# Fitting a minibinder to a PepSY domain-containing protein

The starting design is a helical minibinder of 73 residues that lays its third and fourth helices against a bacterial PepSY domain-containing protein.

Target sequence: MDEVRTELAAKTLAKVFAVAEFGVTESAITIINTMPVTGAIIAKHSYSIELSVMHNNGTWKSHQLAVDVKSGNVTLIY

Starting binder: SEAAFLGLSASEEQLFREFEAAGKLSSEVIKELIRIFHSFSPEAREKFLSVGRRNFDSFSKLARDLVESLKNS

The predicted pose of the binder on its target:
């Protein structure tokens, strides 16, 4: 069973997205919540991830991401 | 070595060669990352590579983390 590893991959991809999109370092990112997307067909490779980013103005902002570990796609939901 | 980079753009190949030459990623990690990249969408690959162009150490750590998390099923 590699679900724990798949979850770790999803967290890593979310961090990659945040570094790329928000121009921050990994230290500015906190993973708040990670949940597999329910719906049996895609459950093993899709995750909903909430993360918080420390922006340059000193404020934290939370974001919701949809992550597909198989394709590597990350979509910003809000 | 040339076969490992098959299917990559010139800019992708150059970036991976720079990481290898700098000793930041082993040849084995790079081979595994390239295998993962072939299953990824073009958008996902570009996101990952954009991190590497910007911050060498962030990319190296995230790349190792990704390879380790997907290396075994």
């Amino acid at each position: 069973m590699d679900e724990v590893r798949t979850e770790l991959a999803a967290k890593t991809l979310a961090k990659v997205f945040a570094v790329a999109e928000f121009g921050v370092t990994e230290s500015a990112i906190t993973i708040i919540n990670t949940m597999p997307v329910t719906g049996a067909i895609i459950a093993k490779h899709s995750y909903s991830i909430e993360l918080s980013v420390m922006h340059n103005n000193g404020t934290w902002k939370s974001h919701q991401l949809a992550v597909d570990v198989k394709s590597g796609n990350v979509t910003l939901i809000y | 070595s040339e076969a490992a980079f098959l299917g990559l753009s010139a800019s992708e190949e150059q970036l991976f060669r720079e990481f290898e030459a700098a000793g930041k990623l082993s040849s084995e990690v790079i081979k595994e990352l390239i295998r993962i990249f072939h299953s990824f969408s073009p958008e996902a690959r570009e996101k990952f590579l954009s991190v590497g162009r910007r911050n060498f150490d962030s990319f190296s750590k995230l790349a190792r983390d990704l390879v380790e998390s997907l290396k075994n099923s």

All structures and outcomes here are computed predictions, with no experimental confirmation.

In the binder loop before helix 3, F40 nestles against target L13, S71 and G72, while S41 hydrogen-bonds to target S71 and N73. Helix 3 covers a hydrophobic patch made of target V16, F17, V19 and A20, and its K47 forms a salt bridge with target E21. Helix 4 runs along the target helix from L8 to V16, and its K61 pairs with target E26.

Each mutant is built from, and compared with, the parent sequence, meaning the best design so far. Substitutions are always in the binder, and target residues are labelled as such.

## 1. S39D, F48Y and L66T

Q: Which is predicted to bind more tightly, the S39D/F48Y/L66T mutant or the parent sequence?

A: The parent, by far. Its F48 rests on target V16 and its L66 on target A9 and L13, while S39 only grazes the target. The mutant cannot be placed reliably. Bringing hydroxyl groups into hydrophobic contacts may be costly, though no substitution can be singled out.

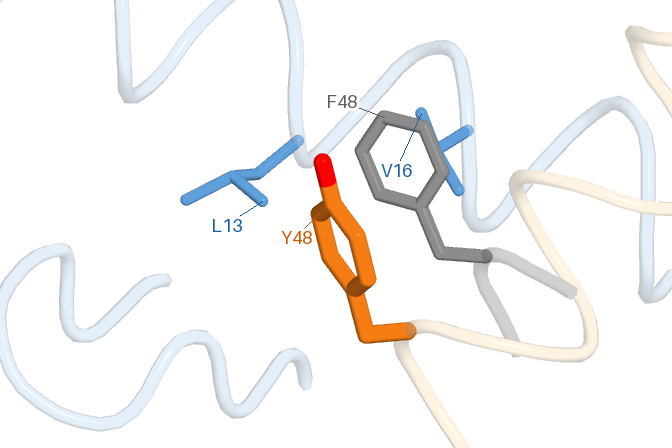
F48Y laid onto the parent's pose near target L13 and V16, with the old side chain gray, the new one orange and target residues blue. Only one of the repeated predictions is pictured each time, with dashes for its possible hydrogen bonds; some don't hold up in repeat predictions, and the text doesn't count them.

## 2. A44G, L70F and S73T

Q: Should the combination of A44G, L70F and S73T be avoided?

A: Yes, predicted binding drops sharply. In the parent, A44 meets target G72, L70 meets target A9, and S73 is peripheral. The mutant has no dependable binding position to inspect, but glycine could loosen helix 3, and phenylalanine could crowd the end of helix 4.

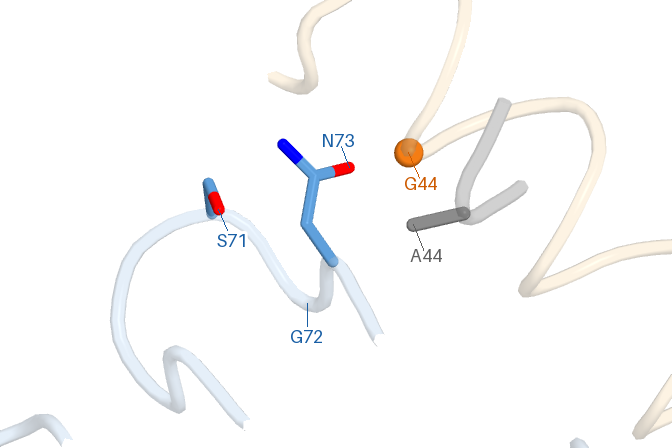
A44G overlaid on the parent's pose, beside target S71, G72 and N73.

## 3. F40H, R54E and L70I

Q: Is the F40H/R54E/L70I mutant expected to bind worse?

A: Yes, far worse, and where it sits is uncertain. The parent's R54 hydrogen-bonds to the backbone of target V19 and A20, a donor role that glutamate cannot fill. Histidine also offers target L13 a more polar ring than F40 does. Either could matter, as could the reshaped side chain at 70.

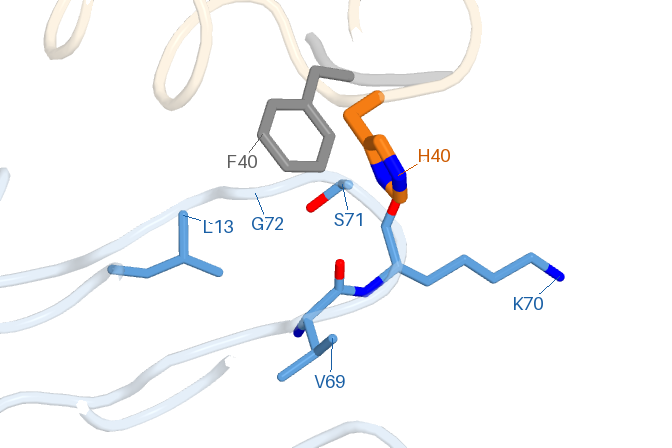
F40H superimposed on the parent's pose, with target L13 and V69 through G72.

## 4. K47H

Q: How would you characterise the effect of K47H on modelled binding?

A: Neutral, so the parent stays. Histidine lies against target F17 and A20 as lysine does, and a hydrogen bond to target E21 replaces the salt bridge. Elsewhere, L62 gains contact with target E26 and R54 loses its packing against target A20. Histidine seems to cover both of lysine's jobs, nonpolar and polar.

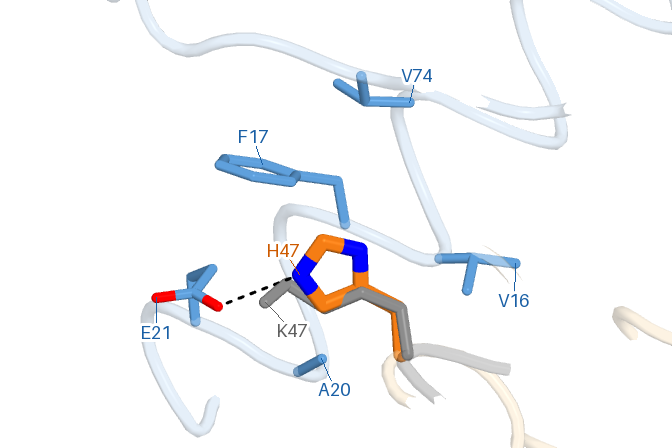
K47H among target V16, F17, A20, E21 and V74.

## 5. N72Y

Q: Does N72Y improve predicted recognition of the target?

A: No, recognition is about the same, and the substitution is not kept. N72, in the binder's tail, only brushes target D2 and R5, whereas tyrosine settles against that arginine. An extra contact from a potentially mobile tail may simply be worth little.

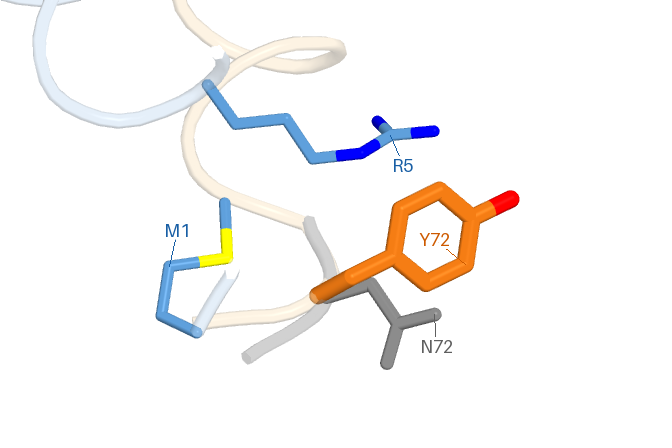
N72Y beside target M1 and R5.

## 6. S58E, L62F and S69G

Q: What verdict would you give S58E, L62F and S69G together?

A: Favourable: predicted binding goes up, and this mutant becomes the parent sequence. F62 keeps leucine's contacts with target T12, K15 and V16 and extends to target V19 and E26. Where S58 had no lasting contact, E58 leans on target T25 and hydrogen-bonds to the backbone of target E26.

G69 only skims target L8 and A9, which serine rested on, but E68 now meets target L8, D65 meets target T12 and F40 meets target K70. D65 also no longer sits near the like charge of target E26. The larger ring and new hydrogen bond plausibly seat helix 4 better, although the credit belongs to the set.

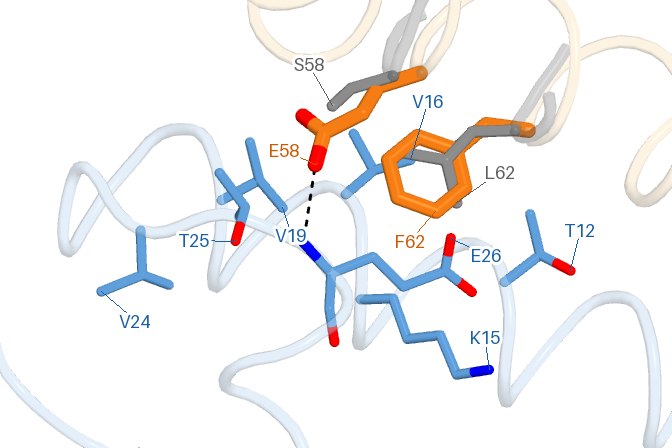
L62F and S58E with target T12, K15, V16, V19 and V24 through E26.

## 7. S39D, F40A and D65Y

Q: Compare the S39D/F40A/D65Y mutant with the parent sequence: which binds more tightly in the prediction?

A: The parent does, by a wide margin. F40 fits against target L13, K70, S71 and G72, while alanine scarcely reaches that target loop. Position 39 stays marginal, and Y65 retains the contact with target T12. The missing ring is therefore the likeliest cause, though it is not tested alone.

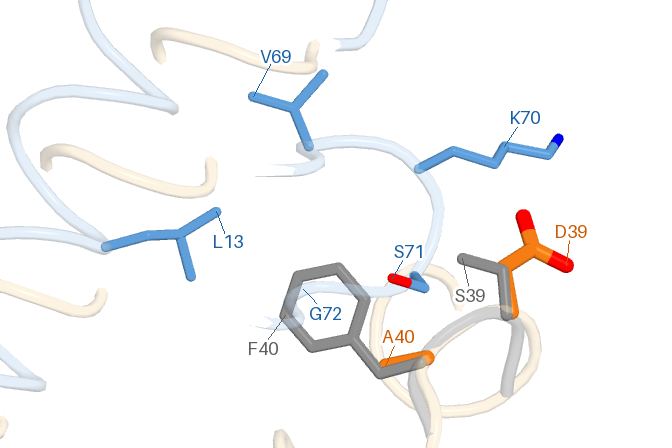
F40A and S39D near target L13 and V69 through G72.

## 8. K47H

Q: Should K47H be avoided in the current parent sequence?

A: Not necessarily; it is again predicted to be neutral, and is not carried forward. Histidine touches target F17, A20 and E21, trading the salt bridge for a hydrogen bond. This suggests that a full positive charge is dispensable here.

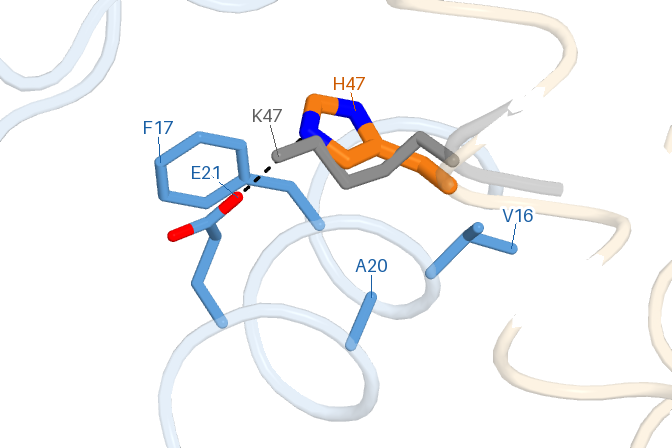
K47H alongside target V16, F17, A20 and E21.

## 9. S41N, E58N and K61Y

Q: Is the S41N/E58N/K61Y mutant predicted to bind worse?

A: Yes, worse. N41 keeps the backbone hydrogen bond to target S71 but loses serine's bond to target N73. N58 gives up glutamate's hold on target T25 and E26, and Y61 offers no stable replacement for lysine's salt bridge to target E26. These polar losses probably add up.

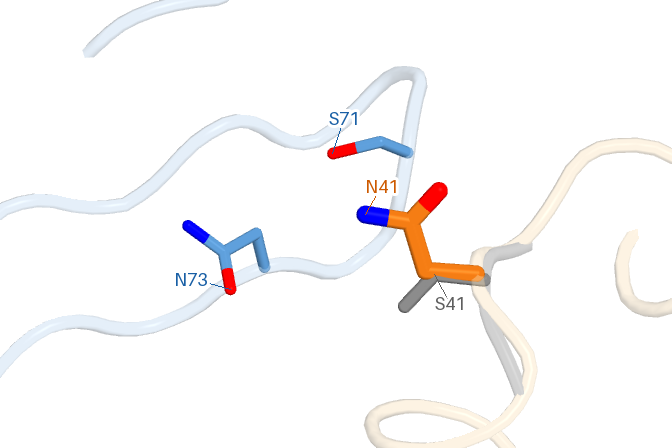
S41N next to target S71 and N73.

## 10. E58N, F62D and L66F

Q: What effect do E58N, F62D and L66F have on computed binding?

A: A very unfavourable one. The binder adopts a different pose, in which none of the new residues consistently touches the target. In the parent, these positions span the surface from target A9 to E26. Aspartate is probably a poor substitute for a ring lying on target V16 and V19, though the other substitutions may contribute.

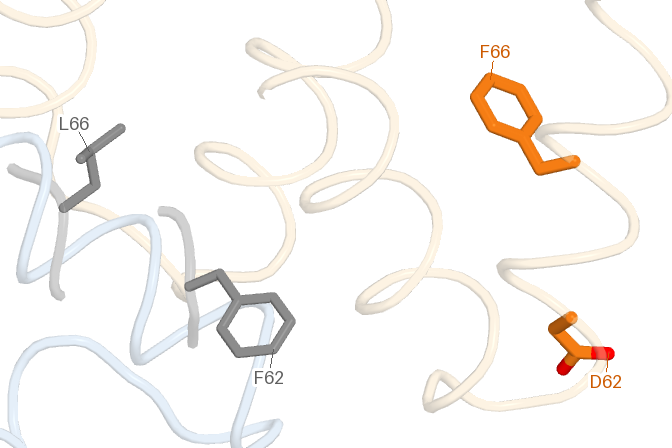
F62D and L66F with the old binder laid onto the new pose, and no target residue near enough to draw.

## 11. A44L, E58F and F62L

Q: Do A44L, E58F and F62L confer better recognition of the target?

A: No, predicted recognition worsens greatly, and no convincing complex emerges. Leucine at 62 was compatible with the starting interface, so that reversal seems an incomplete explanation. L44 may be too large for alanine's spot against target G72, and the F58 side chain cannot hydrogen-bond to the backbone of target E26.

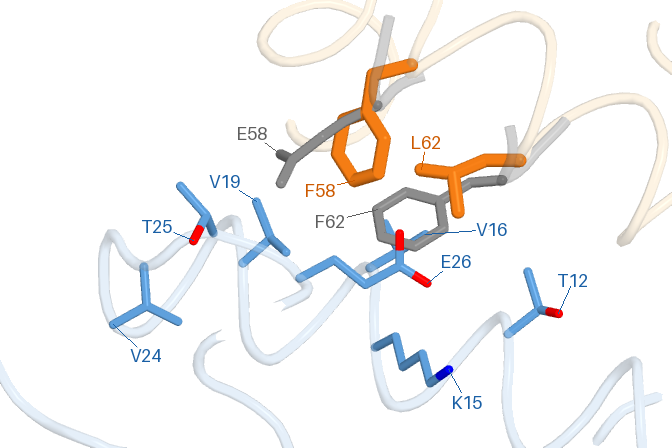
F62L and E58F with target T12, K15, V16, V19 and V24 through E26.

## 12. F48Y, E58D and F62W

Q: What is the verdict on F48Y, E58D and F62W?

A: Unfavourable: predicted binding falls steeply, leaving the binder's placement in doubt. Each substitution looks conservative, but F48 and F62 both touch target V16, so enlarging them together could overfill that area. Aspartate may also be too short to reach the backbone of target E26.

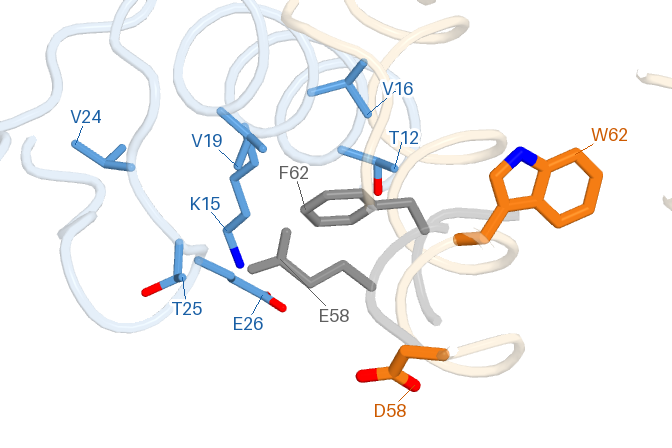
F62W and E58D laid onto the parent's pose, with target T12, K15, V16, V19 and V24 through E26.

## 13. F40P, E58W and D65S

Q: Which is expected to hold the target more tightly, the parent sequence or the F40P/E58W/D65S mutant?

A: The parent, by a long way. The mutant's arrangement is unresolved, so only the old contacts offer clues. Proline removes the ring beside target L13 and constrains the binder loop, while the other substitutions alter residues that touch target T25, E26 and T12.

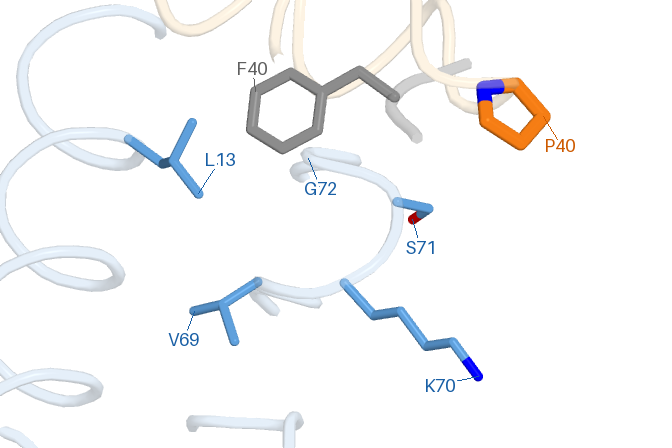
F40P overlaid on the parent's pose, near target L13 and V69 through G72.

## 14. S73Q

Q: Is S73Q a substitution to avoid?

A: Not necessarily; modelled binding is about level, and the parent stays. Neither serine nor glutamine makes a persistent target contact from the binder's last position, which fits the lack of effect.

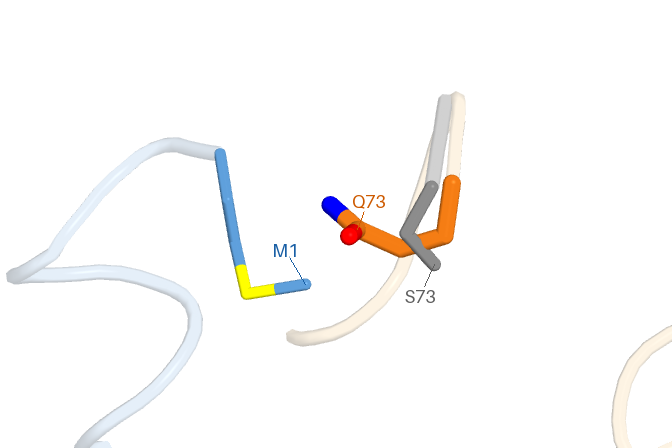
S73Q shown with target M1.

## 15. K47W, F62A and G69F

Q: Is the K47W/F62A/G69F mutant going to bind worse?

A: Yes, it is predicted to be much worse, with no trustworthy fit to the target. Alanine removes the ring covering target T12, V16 and V19, and tryptophan cannot form lysine's salt bridge with target E21. Phenylalanine also adds bulk where G69 passes close to target L8 and A9. Any of these could be responsible.

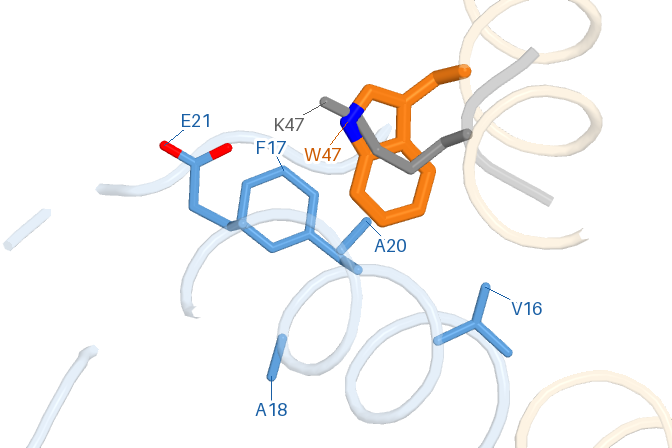
K47W among target V16, F17, A18, A20 and E21.

## 16. K47Y, F62Q and D65H

Q: How would you describe the effect of K47Y, F62Q and D65H?

A: Unfavourable: computed binding suffers badly, and the new contacts cannot be established. Polar glutamine may suit target V16 and V19 less than F62 does. However, tyrosine also removes the charge facing target E21, and histidine changes the residue against target T12, so the causes remain entangled.

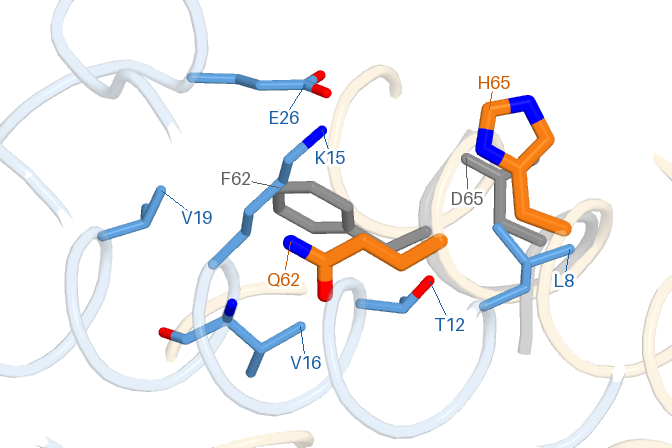
F62Q and D65H superimposed on the parent's pose, with target L8, T12, K15, V16, V19 and E26.

## 17. F19V

Q: Does F19V confer improved recognition of the target?

A: Yes, predicted recognition improves, and the substitution is kept. Binder position 19 lies in helix 1, and neither side chain makes sustained contact with the target. The only new interaction puts E58 near the like charge of target E26, so the contacts do not explain the gain. An indirect effect on the binder's own packing is possible.

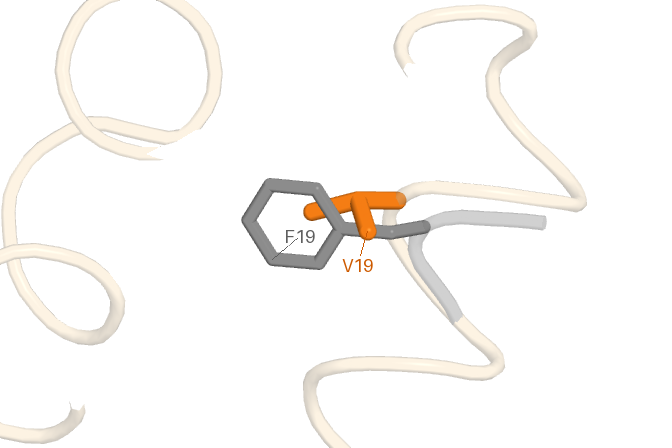
F19V, with no target residue close enough to be drawn.

## What this target wants

The best design carries F19V, S58E, L62F and S69G. It is predicted to bind far better than the starting design, through a confidently modelled interface.

Final binder: SEAAFLGLSASEEQLFREVEAAGKLSSEVIKELIRIFHSFSPEAREKFLSVGRRNFDEFSKFARDLVEGLKNS

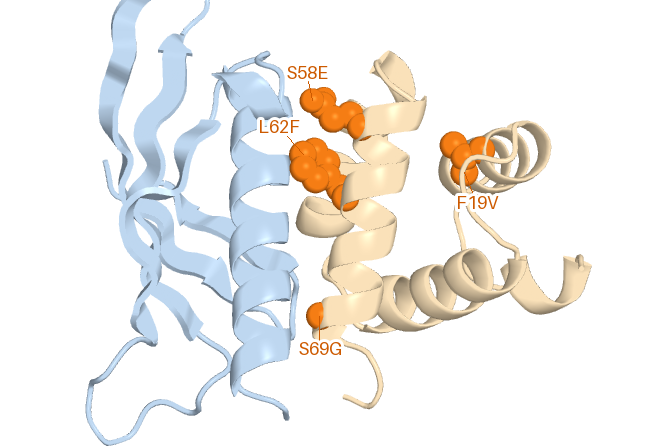
The whole final complex, with the target pale blue, the binder pale orange and side chains that differ from the start as orange spheres.

The predictions favour hydrophobic cover along the target helix: F62 over target T12, V16 and V19, supported by F48, V51, L66 and L70, with F40 between target L13 and the target loop around S71. Phenylalanine looks best suited to positions 40 and 62. Every mutant that removes it from either fares far worse, although each carries other substitutions too.

Around that centre, they favour polar partners: S41 for target S71 and N73, R54 for the backbone of target V19, E58 for the backbone of target E26, and K61 for that residue's charge. Position 47 accepts lysine or histidine, both of which cover target F17 and A20 while engaging target E21. Away from the interface, valine is preferred to phenylalanine at binder position 19, for reasons that remain unclear.

On the evidence of combined substitutions, the predictions discourage added polarity in the hydrophobic centre and bulky side chains at 44 and 69, where the best design has alanine and glycine. The single substitutions at tail positions 72 and 73 leave predicted binding about the same.